Q: What should I know about this pair before anything changes?

The target, acylphosphatase from Polaromonas naphthalenivorans: MQSDKDKTFDSWLVKAIGRVQGVGYRDACIRYARAQDITGWVRNRVDGSVELMLQGSKEQLADMCRWLRDGIPAAHVEKLEVSKVPPPSPRLNRFDRLPNL

The starting nanobody: QVQLVESGGGMVQPGGSLRLSCAASGFTVSTSWMSWVRRAPGKGPEWVSTILPDGSYISYADSVKGRFTISRDNAKNTLYLQMNSLKPEDTALYYCARYTPSSGGEGVQHWGQGTQVTVSS

The two are predicted to dock like this:
Amino acid sequence: MQSDKDKTFDSWLVKAIGRVQGVGYRDACIRYARAQDITGWVRNRVDGSVELMLQGSKEQLADMCRWLRDGIPAAHVEKLEVSKVPPPSPRLNRFDRLPNL
Amino acid sequence: QVQLVESGGGMVQPGGSLRLSCAASGFTVSTSWMSWVRRAPGKGPEWVSTILPDGSYISYADSVKGRFTISRDNAKNTLYLQMNSLKPEDTALYYCARYTPSSGGEGVQHWGQGTQVTVSS
């Protein structure tokens, strides 16, 4: 079956708020996203949050967000803010760590 | 009062260059997710390029990579698109866009009126 990411991808901007820095959150995000064929990026913000861009099918992104809330034992996510990026949106081919902001 | 005013469009021969400007007011370009988007005759909007706040990430559509460069001038609160090696398929109305996240929903895009680029064969 051909991958749906070329035909039906969504782009979500996600901000994880809570105890999410200094606990291996970004590394866990990178490993999980790559294993699930989700593209995008992750970075720390100076306000203490972790910011992500996620691209994939709606089902992939919903699963990723569920995992982001509950799937990283060392983190405590108080809030996950999700904002959908309307088309036309960037087409990303990898999942990368970006410089902190 | 977010406002975006694009300029710098015009007619140019294939292989030529143009520099588009987007003067912004009501918000700060350097701290915003900014994009260029184009609409060719009879087609839907096509993403061209994005620059994230403070220039931390820049990306381009495959169709323009190596030919177009997005940049900004923070003192003038202005976004730019340098377009080189222009082709007839680059003919379009070019918009500057600002994306604002909206938790739990679709983010908000602000657009200018656009500036026309025509690459004549």

A: Its CDR3 loop makes backbone hydrogen bonds along the target strand V82 to K84. Framework residues cover the target's proline-rich loop around P88 and P90, the binder's W33 sits against target L13, M53, V85 and P90, and CDR2 reaches target W41 and R43. Numbering is sequential along each chain. All structures and shifts in binding here come from computation, not measurement. Each round modifies the best design so far, the incumbent.

Q: What do S102G and S103T, in CDR3, do in round one?

A: They are predicted to weaken binding greatly. The S102 backbone originally bonds to target S83, and S103 rests against target E81. Glycine may loosen the loop, but the variant has no reliable pose to inspect.

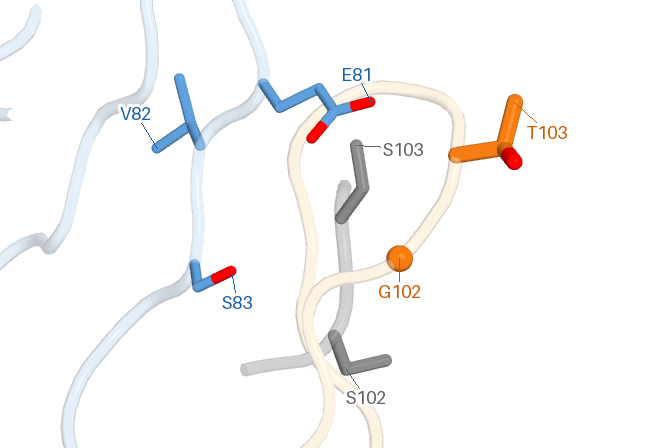
S102G and S103T near target E81, V82 and S83, with old side chains gray, new ones orange and target residues blue. Here and below, any dashes link polar atoms that lie close in one sampled model; the text counts only contacts that most of the models share.

Q: And round two, W33L in CDR1 with P101Y in CDR3?

A: Predicted binding is far weaker. Leucine probably cannot cover the nonpolar patch under W33, and tyrosine is much bulkier than the proline touching target L13. With placement uncertain, either could be responsible.

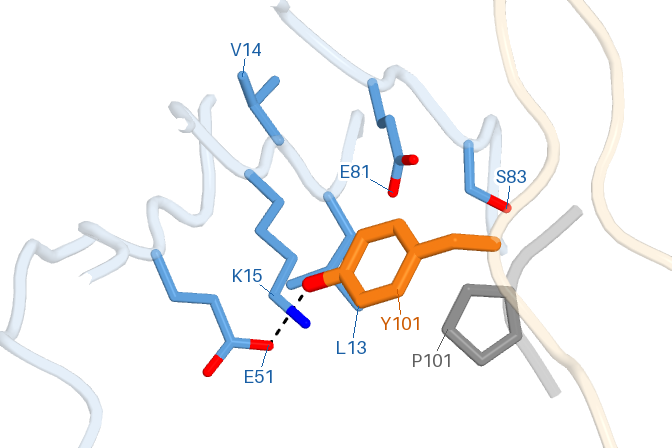
P101Y near target L13, K15, E51 and S83.

Q: What about D54I and Y99A in round three?

A: This is predicted to weaken binding sharply, leaving the starting design as incumbent. D54 touches target L101, while Y99 bonds to target S83 and K84 and lies against V85 and P86. Alanine lacks both ring and hydroxyl, and no dependable pose emerges.

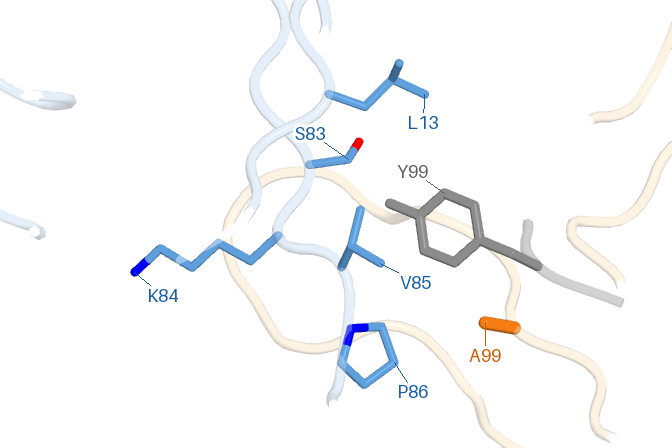
Y99A near target L13 and S83 to P86.

Q: Round four brings D54M and S103T. What happens?

A: The pair is predicted to strengthen binding and is carried forward. M54 still meets target L101, T103 still meets target E81, and framework W111 gains contact with target P88. Methionine may suit a leucine neighbor better than charged aspartate does, though neither change is isolated.

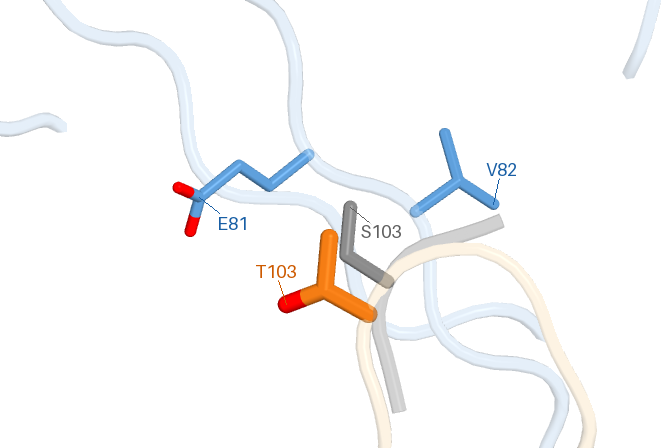
S103T beside target E81 and V82.

Q: How does round five, P101Y with E106V, fare?

A: Binding is predicted to weaken. Y101 keeps contact with target L13, and position 106 only grazes the target before and after. The binder shifts, perhaps to accommodate the ring, gaining bonds to the backbone of target P88 and N93. Meanwhile W33, L52 and M54 lose target L13, W41 and L101, respectively.

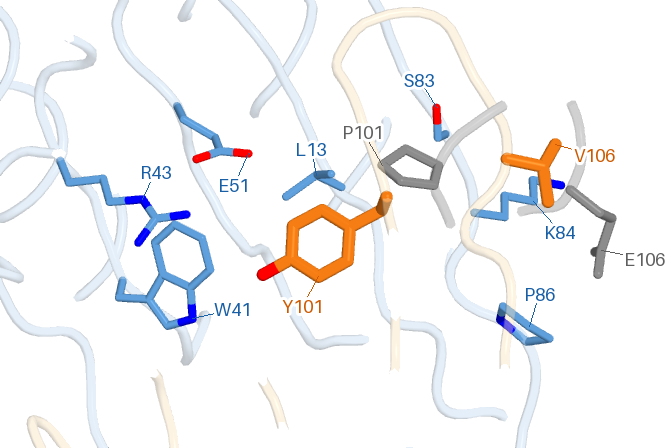
P101Y and E106V with target L13, S83, K84 and P86.

Q: And S102G with E106D in round six?

A: A large weakening is predicted, with no trustworthy pose. E106 only brushes the target, whereas S102 bonds to target S83. Both variants with G102 fare badly, suggesting that flexibility there is costly.

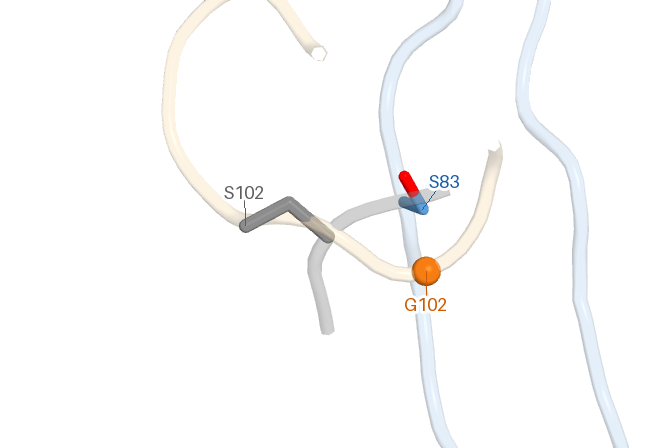
S102G near target S83, laid onto the earlier design's pose.

Q: What comes of Y57R and P101L in round seven?

A: They are predicted to weaken binding severely. In CDR2, Y57 lies against target W41, L92 and L98, a hydrophobic patch that probably suits arginine poorly. Leucine also removes proline's constraint beside target L13. The new contacts cannot be assigned with confidence.

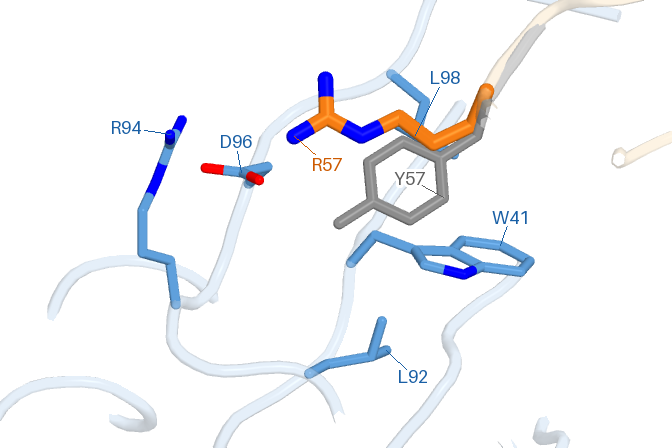
Y57R near target W41, L92 and L98, laid onto the earlier design's pose.

Q: Round eight pairs P101F with G104S. The result?

A: Predicted binding weakens. F101 meets target S83 and V85 instead of L13, and S104 loses glycine's backbone bond to target V82. Y99 and S102 also lose their bonds to that strand, which a new bond from Y99 to target P88 apparently cannot offset.

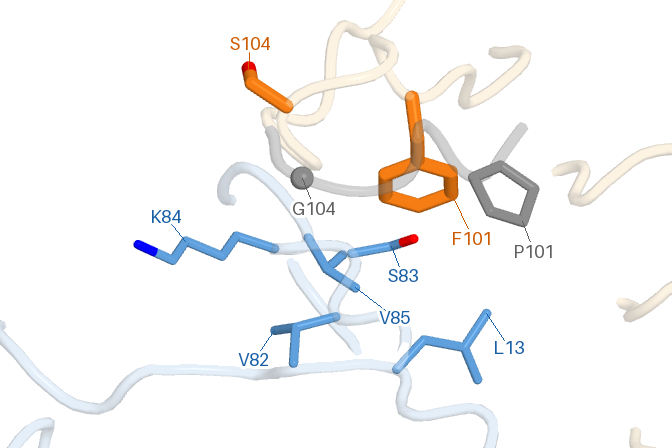
P101F and G104S near target L13 and V82 to V85.

Q: What about Y99F and S102P in round nine?

A: Binding is expected to be much weaker, and the pose is unresolved. Phenylalanine lacks the hydroxyl that bonds to target S83 and K84. Proline restricts the backbone and has no amide hydrogen, which could disrupt the bond from position 102 to target S83.

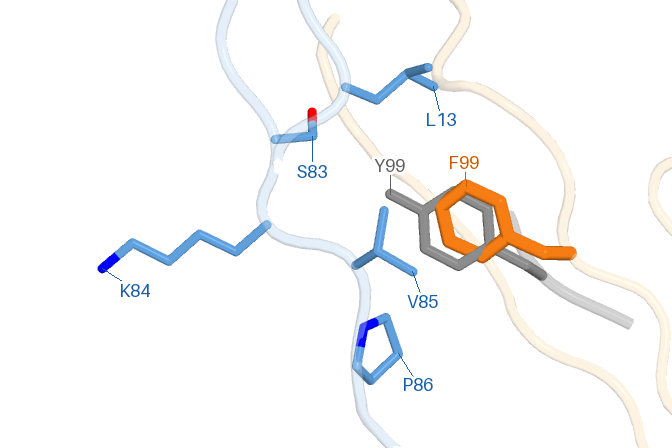
Y99F near target L13 and S83 to P86.

Q: And round ten, S56E with Y57L?

A: These are predicted to weaken binding, so the round-four incumbent stays. E56 touches target P99 and loses serine's bond to target R43, forming no salt bridge in return. L57 keeps target L92 but loses W41 and L98, suggesting that this patch wants a broad ring.

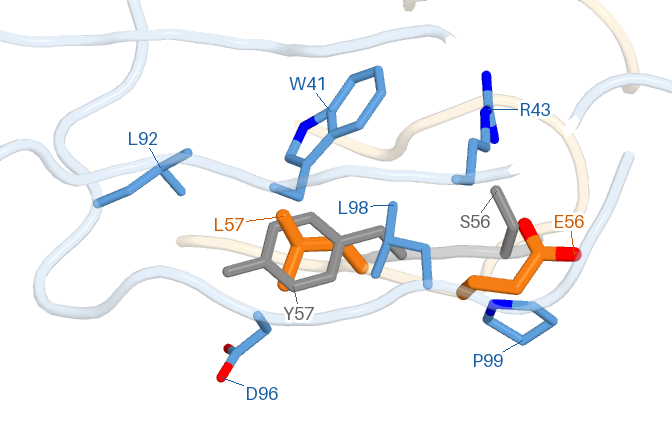
S56E and Y57L near target W41, R43, L92, L98 and P99.

Q: What do G104D and Q109Y do in round eleven?

A: They are predicted to strengthen binding, and both join the incumbent. D104 keeps the backbone bond to target V82 and adds a side-chain bond to that residue's backbone. Where Q109 only skimmed target P86 and P88, Y109 rests on both and bonds to their backbones. Aromatic rings generally pair well with proline, though either change may contribute. E106 also settles against target P86.

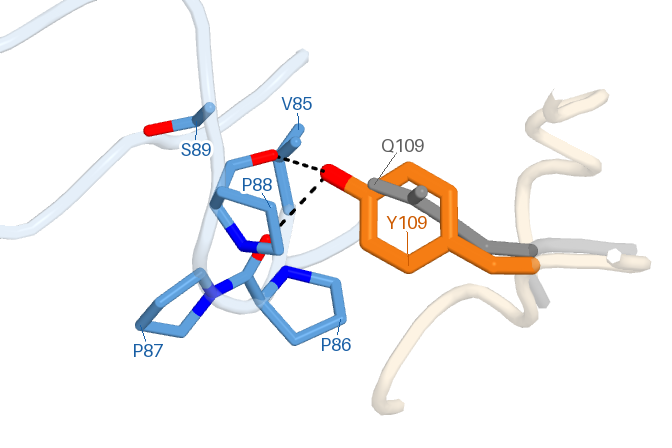
Q109Y beside target V85 to S89.

Q: How about T103H and D104F in round twelve?

A: The prediction is weaker binding. H103 retains little of threonine's contact with target E81, F104 loses the bonds to target V82, and E106 leaves target P86. Bulky rings seem ill suited to this stretch of strand.

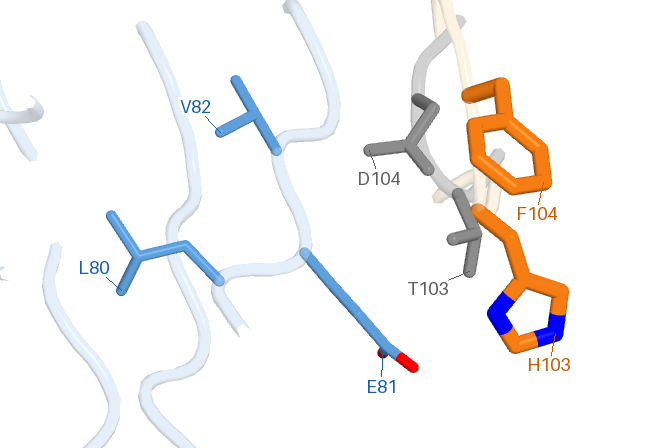
T103H and D104F near target L80, E81 and V82.

Q: And D104S with Y109Q in round thirteen?

A: Predicted binding weakens greatly. S104 hardly reaches target V82, and Q109 touches target P86 without tyrosine's hydrogen bonds or its contact with P88. The interactions gained in round eleven largely disappear.

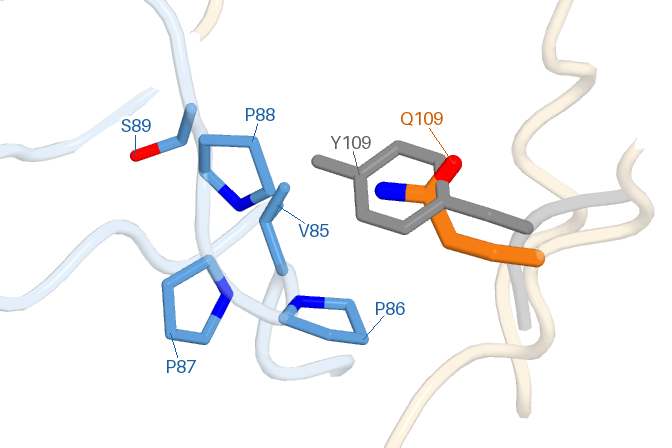
Y109Q beside target V85 to S89.

Q: Round fourteen has L52E and E106W. What follows?

A: They are predicted to weaken binding despite new contacts. E52 stays against target W41, adding a hydrogen bond to it and a salt bridge to target R43. W106 spreads from target P86 onto K84 and V85. However, D104 loses its bonds to target V82 as T103 takes up the backbone pairing, and W33 trades target V85 for W41. These rearrangements, or the cost of burying a charge, may outweigh the gains.

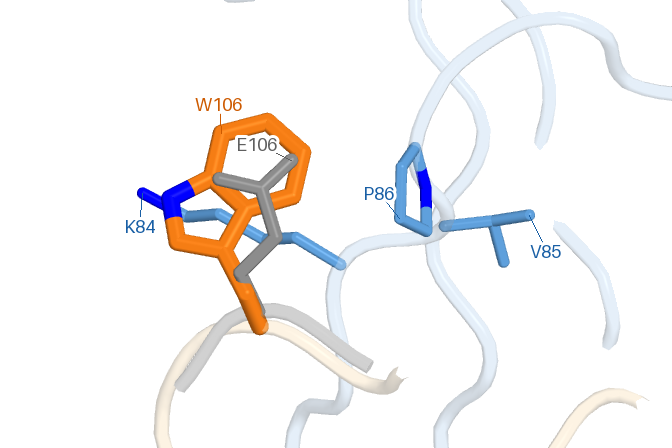
E106W beside target K84, V85 and P86.

Q: What about D104L and Y109V in round fifteen?

A: Far weaker binding is predicted. L104 loses target V82 and finds no stable partner, while V109 keeps only a nonpolar contact with target P86. Neither side chain can hydrogen bond, and the losses spread: P45, Y99 and P101 all give up interactions.

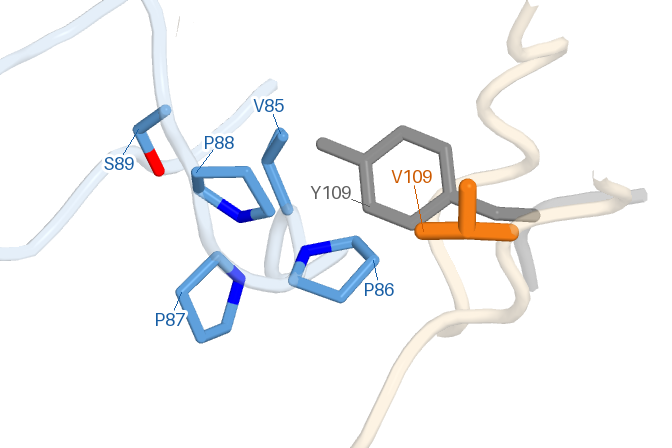
Y109V beside target V85 to S89.

Q: And Y99F with S102I in round sixteen?

A: This is predicted to strengthen binding and becomes the incumbent. F99 loses the bonds to target S83 and K84 but lies against V85 and P86. I102 preserves the backbone bond to target S83, and framework D62 gains a bond to target N93. These contacts do not fully explain the gain. Proline now looks the likelier problem in round nine, although that variant also lacked D104 and Y109.

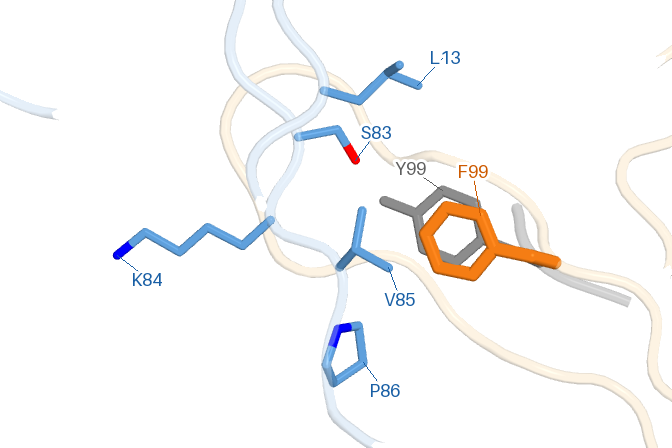
Y99F with target L13 and S83 to P86.

Q: Which design comes out best overall?

A: The round-sixteen design, carrying D54M, Y99F, S102I, S103T, G104D and Q109Y, is predicted to bind far more strongly than the start.

Its sequence: QVQLVESGGGMVQPGGSLRLSCAASGFTVSTSWMSWVRRAPGKGPEWVSTILPMGSYISYADSVKGRFTISRDNAKNTLYLQMNSLKPEDTALYYCARFTPITDGEGVYHWGQGTQVTVSS

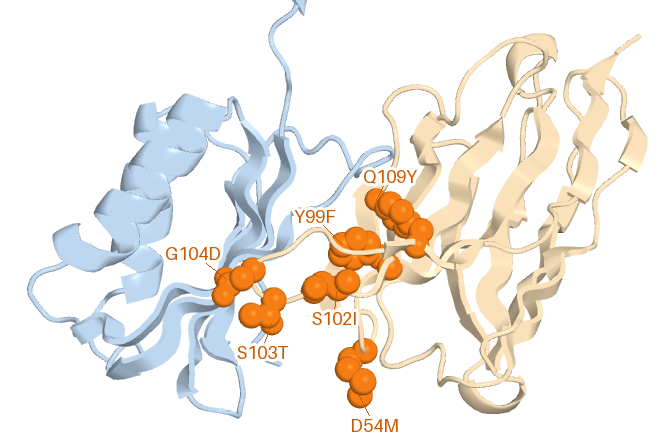
The whole final complex, target pale blue and binder pale orange, with side chains that differ from the start as orange spheres.

Q: So what does this target want from a binder?

A: The predictions favor a CDR3 that keeps its backbone bonds to target V82 through K84, with proline at 101, isoleucine at 102, threonine at 103 and aspartate at 104. They favor aromatic rings at 99 and 109 against the target's proline-rich loop, with a hydroxyl at 109 to reach its backbone. Nearby nonpolar patches suit the binder's W33, L52, M54 and Y57.

They disfavor glycine or proline at 102, larger residues at 101, bulky hydrophobic residues at 104, loss of the rings at 33, 57, 99 or 109, and glutamate at 52 or 56. Because changes come in pairs, these individual preferences are inferences. Across the rounds, added contacts do not improve predicted binding when they displace the existing hold on the strand.